Design review of a nanobody against an ArsR family regulator

The target was a DNA-binding transcriptional regulator of the ArsR family, from Actinomycetes.

Target sequence: MTQHTATRDTAPGAPGPEASGAARCPADGTVPGQDGQDGQEVAELSPAVHAFLKALASPARQRVMLLFARGAELTVGQVAEATGLAQPRASEQLAELRRGGILTSRKDGKTVLHRADKRASAAALAELQAYLQHCC

Starting nanobody, numbered sequentially along the chain: EVQLVESGGGLVQPGGSLTLSCAASGSTSGIDYMAWYRQAPGKKRELVAGIFRGGTAHYMDSVKGRFTISRDNAKNSVYLQMNSLRAEDTAVYYCAALSYSSSGRGTFYWGQGTLVTVSS

The two are predicted to dock like this:
């Protein structure tokens, strides 16, 4: 019985994501699942990169991000004050930035401090760059 | 410790213009974000405009197109050019700065305010 050969463009040196389908640009007319050969996987950005892009896609969140330059650690209240957002809205923006890997938080006593997550941001950016270099 | 001193308030007719100035002194190296707030009688203090060290600015909706915020990083100063003034712009205007310690912890500093009165 002939096994199907899975053709995955896995980067053997890529440490984290086993999402090896990023070798092909979706806009390149890639045709998923052709049965004459084992199907080519359509390249997709990882969930981490999707969340990163979603978090960046808001001008309001981009302005919030500017507050976190130079190692700043800020509470929700300070973000709300600086931006003029009501606290629930500021909290929502910060949560989206955390889901996108742009910010992280830590407790300091009863206080929650937010700061830039440079490691997660750099990882998401590197993955996006690798994707684009294989596309177009 | 940061001290903020506002100037430029006064009485002006509707449609007139004023420029507010604010100079920061003291331990100013940690200042990254500066802003103007205002408080009208019987109302809560509200953000008018803010500006980041890199020059990116944002405005409350009611002042867009009429007010311009700017800063001089070398002088640790922020300015608010107010054009086409309206009676509802009457308020005490406060300069504020968000400064970061070496550990990154933020502190807001506030000036004492300068009164802007727009009356016909």
């Amino acid at each position: 019985m002939t096994q199907h050969t899975a053709t995955r463009d896995t980067a053997p040196g890529a440490p984290g994501p086993e999402a090896s389908g990023a070798a092909r640009c979706p806009a390149d007319g890639t045709v998923p699942g052709q049965d004459g050969q084992d199907g080519q996987e359509v390249a997709e950005l990882s969930p981490a990169v999707h969340a990163f892009l979603k978090a960046l896609a808001s001008p309001a969140r981009q302005r919030v991000m500017l507050l976190f330059a130079r190692g700043a650690e800020l509470t929700v209240g300070q973000v709300a004050e600086a931006t003029g957002l009501a606290q629930p809205r500021a909290s929502e923006q910060l949560a989206e930035l955390r889901r996108g890997g742009i910010l992280t938080s830590r407790k300091d006593g009863k206080t929650v401090l937010h700061r830039a997550d440079k490691r997660a941001s750099a990882a998401a950016l590197a993955e996006l760059q690798a994707y684009l270099q294989h596309c177009c | 410790e940061v001290q903020l001193v506002e100037s430029g308030g006064g009485l002006v007719q509707p449609g007139g213009s004023l420029t507010l100035s604010c100079a920061a002194s003291g331990s100013t190296s940690g200042i990254d974000y500066m802003a103007w707030y205002r408080q009208a009688p019987g109302k809560k203090r509200e953000l008018v405009a803010g500006i980041f060290r890199g020059g990116t600015a944002h405005y409350m909706d009611s002042v867009k197109g009429r007010f311009t915020i700017s800063r001089d990083n070398a002088k640790n100063s922020v300015y608010l050019q107010m054009n086409s003034l309206r009676a509802e712009d009457t308020a005490v205007y406060y300069c504020a700065a968000l400064s970061y310690s070496s550990s990154g912890r933020g502190t807001f500093y506030w000036g004492q305010g300068t009164l802007v009165t727009v009356s016909s």

All structures and binding effects described here were predicted by computation, and none was measured in a laboratory.

In this binder, L98->A was predicted to reduce binding sharply. L98, in CDR3, had rested against target L74, and the alanine mutant could not be placed reliably on the target. Cutting leucine back to a methyl group probably removed a close hydrophobic fit. The starting design remained the parent sequence, the best so far and the base for the next edit.

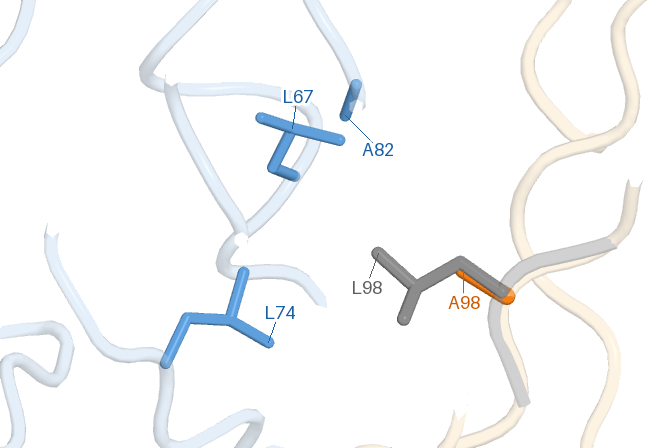
L98->A overlaid on the parent's pose near target L67, L74 and A82, with the old side chain gray, the new one orange and target residues blue. Dashes in these pictures mark polar contacts in a single prediction; only those that persist from model to model count as bonds in the text.

The G104->H change in CDR3 was roughly neutral for predicted binding. Glycine had made a backbone-to-backbone hydrogen bond with target E73. Histidine kept it, added a hydrogen bond to the backbone of target R70 and touched target G71. These extra contacts along the target loop brought no clear gain, and the edit was not kept.

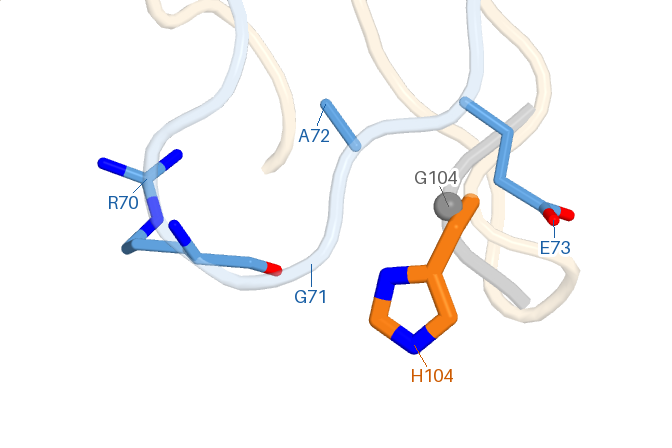
G104->H beside target R70, G71, A72 and E73.

Next came R105->I in CDR3, which greatly worsened modelled binding. Arginine had formed a salt bridge with target D108 while lying against target L113. Isoleucine offered hydrophobic surface but neither the charge nor the reach, which may explain why no dependable complex emerged. R105 stayed.

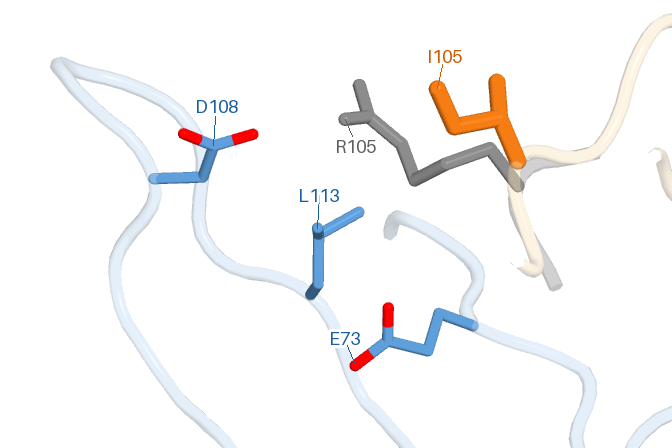
R105->I overlaid on the parent's pose, with target E73, D108 and L113.

With G106->Q in CDR3, the predicted interface was far worse than that of the parent sequence. The glycine backbone had hydrogen-bonded to target Q78, and the mutant's position on the target was uncertain. A side chain here may have crowded the interface or disfavored a loop shape open to glycine. The edit was dropped.

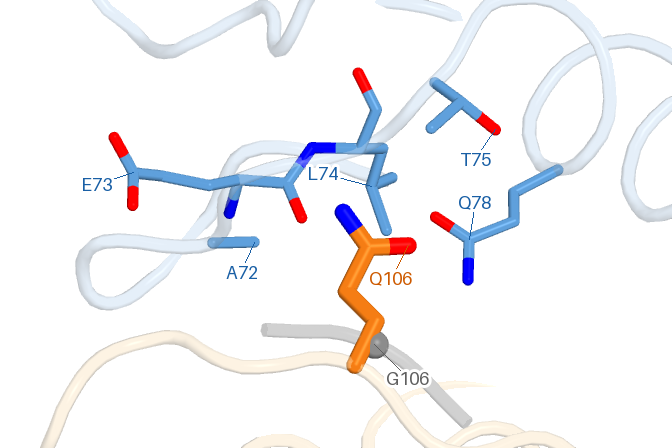
G106->Q overlaid on the parent's pose, with target A72, E73, L74, T75 and Q78.

The model suggested that Y100->D, in CDR3, left affinity about where it was. Tyrosine had hydrogen-bonded to the backbone of target L67 and contacted target A72 and L74, whereas aspartate kept only A72. Elsewhere, the backbone of binder S29 gained a hydrogen bond to target R70, and that of binder G106 gained one to the backbone of target E73, perhaps offsetting the losses. The parent sequence was unchanged.

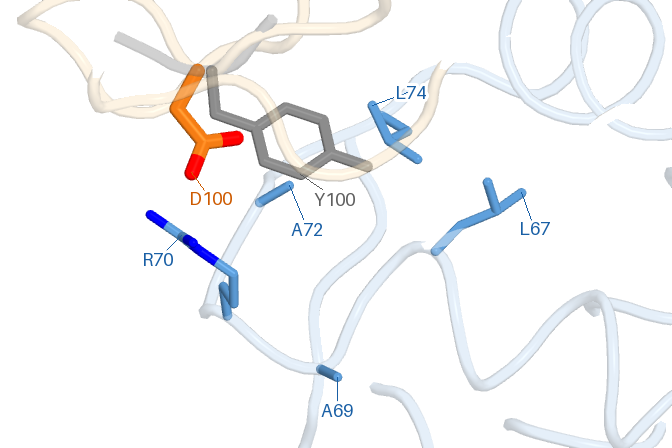
Y100->D among target L67, A69, R70, A72 and L74.

In this binder, G104->F reduced predicted binding severely and was discarded. The complex was too uncertain to show whether the backbone bond to target E73 survived. Since histidine had been tolerated, glycine itself was evidently not required. Phenylalanine's larger ring, unable to hydrogen-bond to the target loop, was the likelier problem.

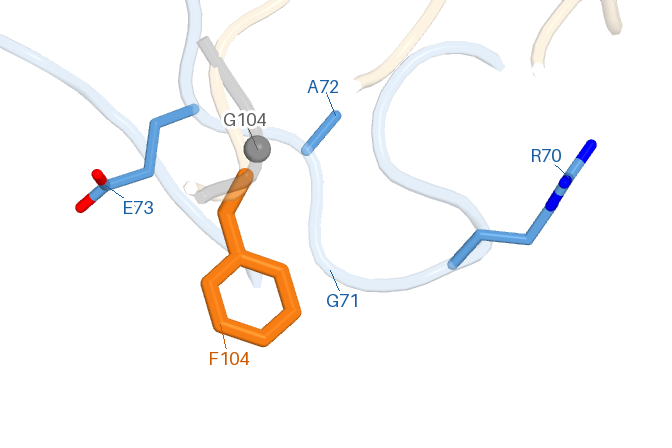
G104->F beside target R70, G71, A72 and E73.

The Y100->W change was predicted to hurt binding badly and was also set aside. Tyrosine's contacts with target L67, A72 and L74 gave way to no well-defined arrangement. With the much smaller aspartate accepted here, the result suggested too little room for tryptophan's double ring.

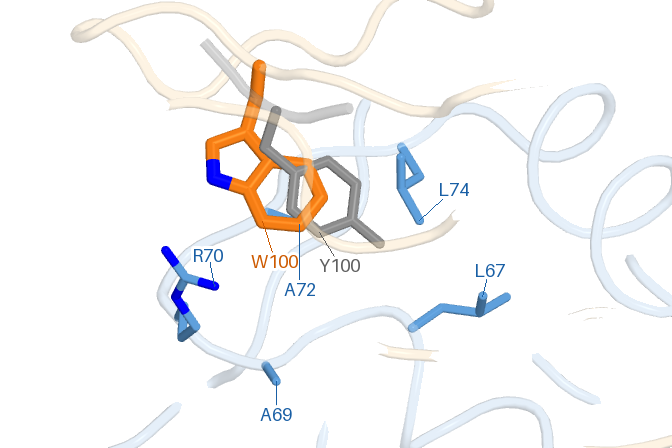
Y100->W among target L67, A69, R70, A72 and L74.

The next mutant carried R105->D, which made computed binding far worse. It put a negative charge where arginine had paired with target D108 and covered target L113, and no reliable placement was found. Repulsion was plausible, but uncharged isoleucine had also fared very poorly, so losing arginine's charge and length may have been enough. Arginine was retained.

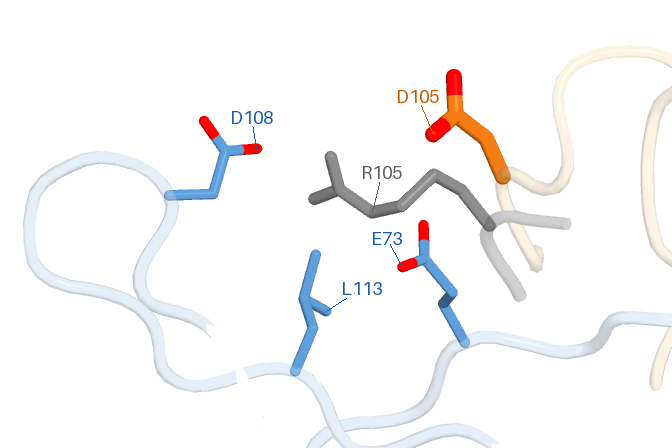
R105->D overlaid on the parent's pose, with target E73, D108 and L113.

For G104->W, the modelled interface fell far below that of the parent sequence, which stayed as it was. Where glycine had bonded to the backbone of target E73, tryptophan gave no trustworthy contacts. As with phenylalanine, a large, mostly nonpolar ring seemed ill suited to a place where the two backbones met.

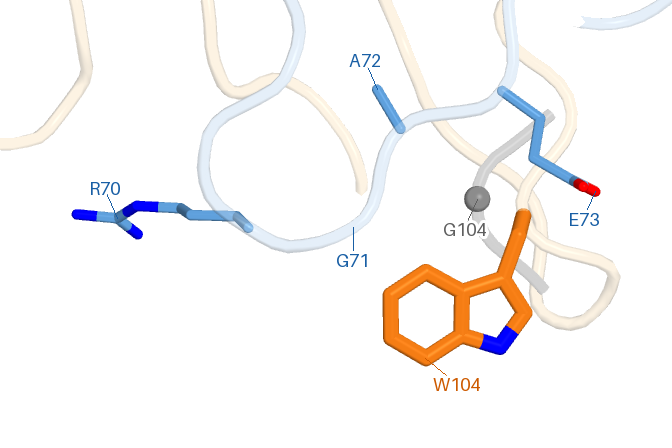
G104->W beside target R70, G71, A72 and E73.

The model suggested that F108->H, in CDR3, left affinity lower than before. Phenylalanine had lain across Q78, E81 and A82 on a target helix. Histidine kept the first two but lost A82, and a new backbone hydrogen bond between binder G106 and target E73 did not compensate. The smaller, more polar ring probably covered the helix less well, and it was not adopted.

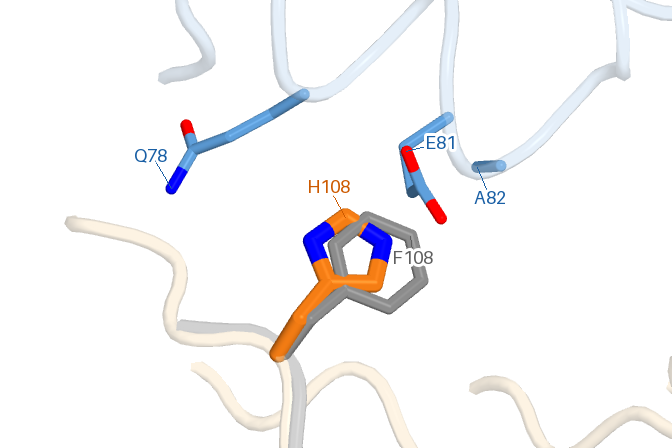
F108->H with target Q78, E81 and A82, the parent overlaid on the mutant's pose.

In this binder, F108->L was predicted to cut binding steeply. Leucine preserved hydrophobic character, yet the mutant had no convincing bound position to replace the contacts with target Q78, E81 and A82. Alongside the milder loss with histidine, this suggested that a flat aromatic face mattered on this helix. F108 stayed.

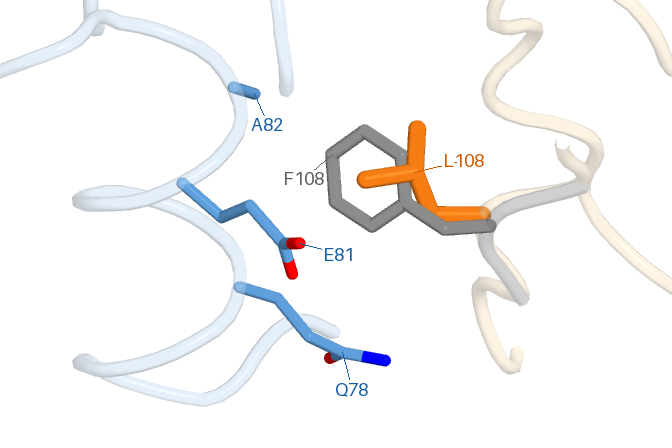
F108->L beside target Q78, E81 and A82.

The F52->W change in CDR2 hurt predicted binding. Phenylalanine had sat on the hydrophobic pair of target L66 and L67, while the tryptophan mutant could not be positioned with confidence. The larger ring may have fitted that helical surface poorly, although there were no reliable contacts to confirm this. The edit was dropped.

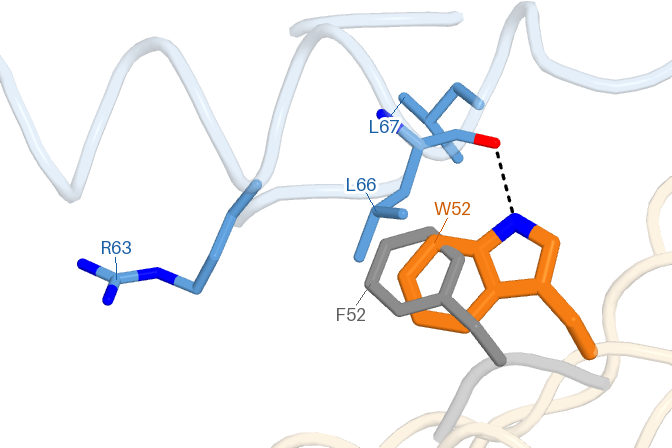
F52->W beside target R63, L66 and L67.

Then came L98->I, which greatly worsened expected binding. Isoleucine matched leucine in size and hydrophobicity, but the contact with target L74 gave way to an uncertain complex. Taken with the alanine result, this pointed to a need for leucine's particular shape, which branches farther from the backbone. The starting design was still the parent sequence.

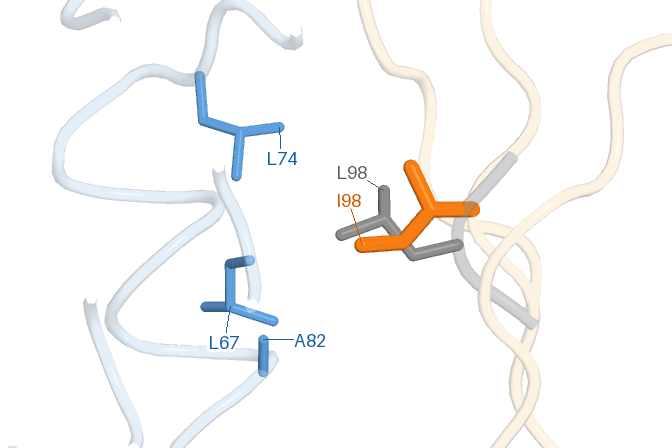
L98->I near target L67, L74 and A82.

With Y33->L in CDR1, the predicted interface was better than that of the parent sequence. Tyrosine had touched target L67 and A82 and hydrogen-bonded to the A82 backbone, while leucine kept only the packing against A82. The contacts alone did not explain the gain, though a compact nonpolar side chain may have sat more easily there. This mutant became the parent sequence.

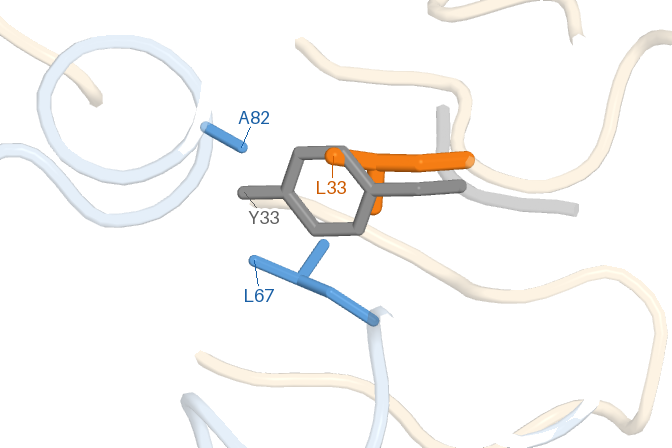
Y33->L beside target L67 and A82.

The model suggested that Y100->L, added to Y33->L, left affinity higher than before. Leucine kept the contact with target A72 but gave up target L74 and the hydrogen bond to target L67, while binder D32 came to rest against target R70. Aspartate had been neutral and tryptophan harmful in the earlier parent, so a modest nonpolar side chain may have suited this spot best. The new parent sequence carried both leucines.

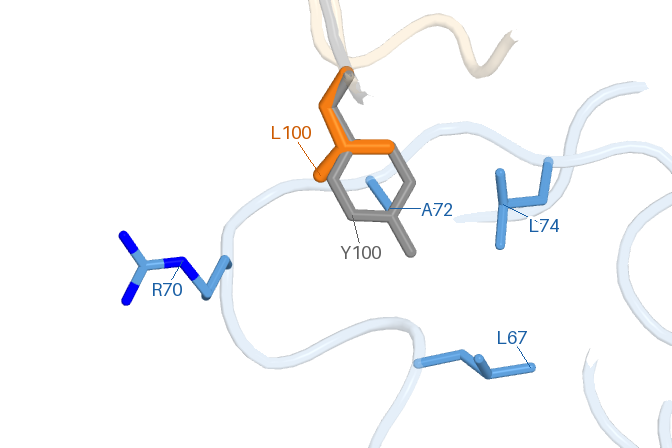
Y100->L among target L67, R70, A72 and L74.

In this binder, L33->I reduced predicted binding. Leucine had packed against target A82, whereas isoleucine only grazed target L67, and the contact between binder D32 and target R70 disappeared. Branching next to the backbone may have drawn the side chain away from A82 and disturbed its CDR1 neighbor. L33 was kept.

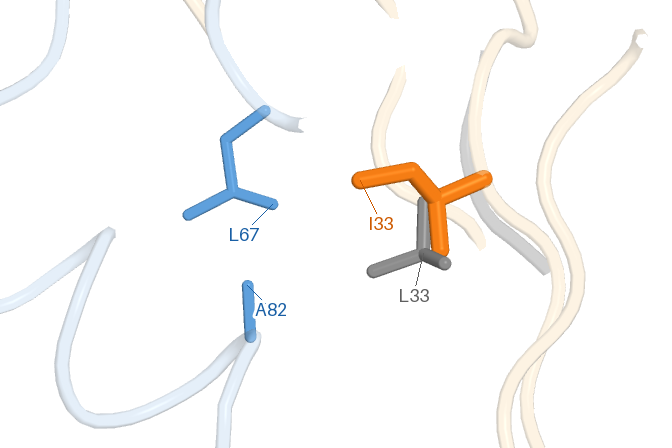
L33->I beside target L67 and A82.

The G106->K change did heavy damage to computed binding and was not carried forward. Glycine's backbone bond to target Q78 could not be traced in the poorly defined complex. Lysine, like glutamine, brought a long side chain to a position that appeared to have little room for one.

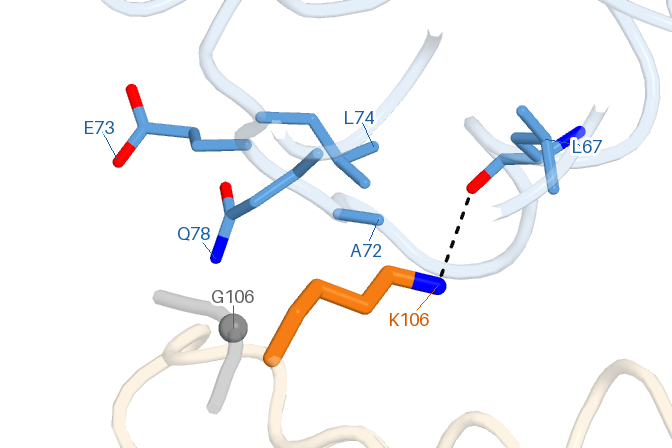
G106->K near target L67, A72, E73, L74 and Q78.

Another mutant carried G106->A, which worsened predicted binding and was rejected. Alanine preserved the backbone hydrogen bond to target Q78, but binder L98 lost its contact with target L74. Even a methyl group thus seemed to shift the packing of CDR3, though at a lower cost than glutamine or lysine.

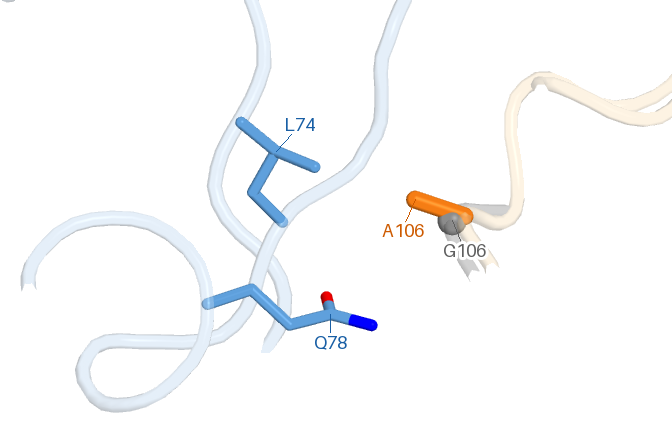
G106->A beside target L74 and Q78.

The best design overall was Y33->L + Y100->L. Its predicted binding was far better than that of the starting nanobody, and its interface was modelled with confidence.

Final sequence: EVQLVESGGGLVQPGGSLTLSCAASGSTSGIDLMAWYRQAPGKKRELVAGIFRGGTAHYMDSVKGRFTISRDNAKNSVYLQMNSLRAEDTAVYYCAALSLSSSGRGTFYWGQGTLVTVSS

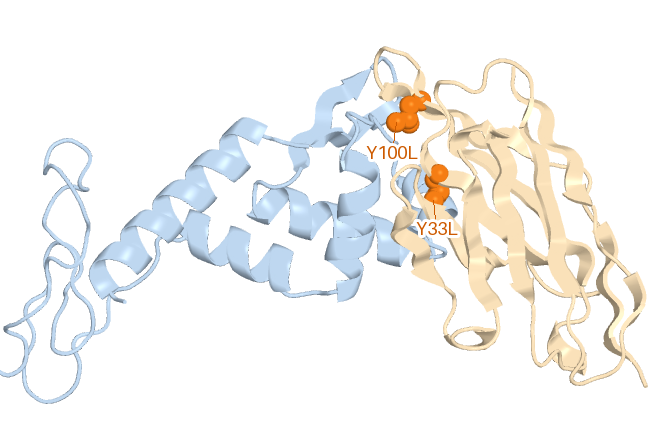
The whole final complex, with the target pale blue, the binder pale orange and the side chains from Y33->L + Y100->L as orange spheres.

Against this target, the predictions favored a binder that kept the core of its CDR3: leucine at 98 against target L74, arginine at 105 reaching target D108 and L113, glycine at 106 bonded to target Q78, and phenylalanine at 108 across target Q78, E81 and A82. In CDR2, they preferred phenylalanine to tryptophan at 52, over target L66 and L67. The final interface also included a salt bridge from binder D32 to target R70, and framework contacts from Y37 and W110 to target E81 and from L47 to target T83 and G84, although no edit tested these.

The predicted gains came from replacing tyrosine with leucine at binder positions 33 and 100, facing target A82 and A72 respectively, even though each edit gave up a hydrogen bond. Fit appeared to matter more than added contacts. In the binder, the predictions argued against isoleucine at 33 or 98, alanine at 98, tryptophan at 100, phenylalanine or tryptophan at 104, loss of the arginine at 105, a side chain at 106, and a more polar or nonaromatic residue at 108.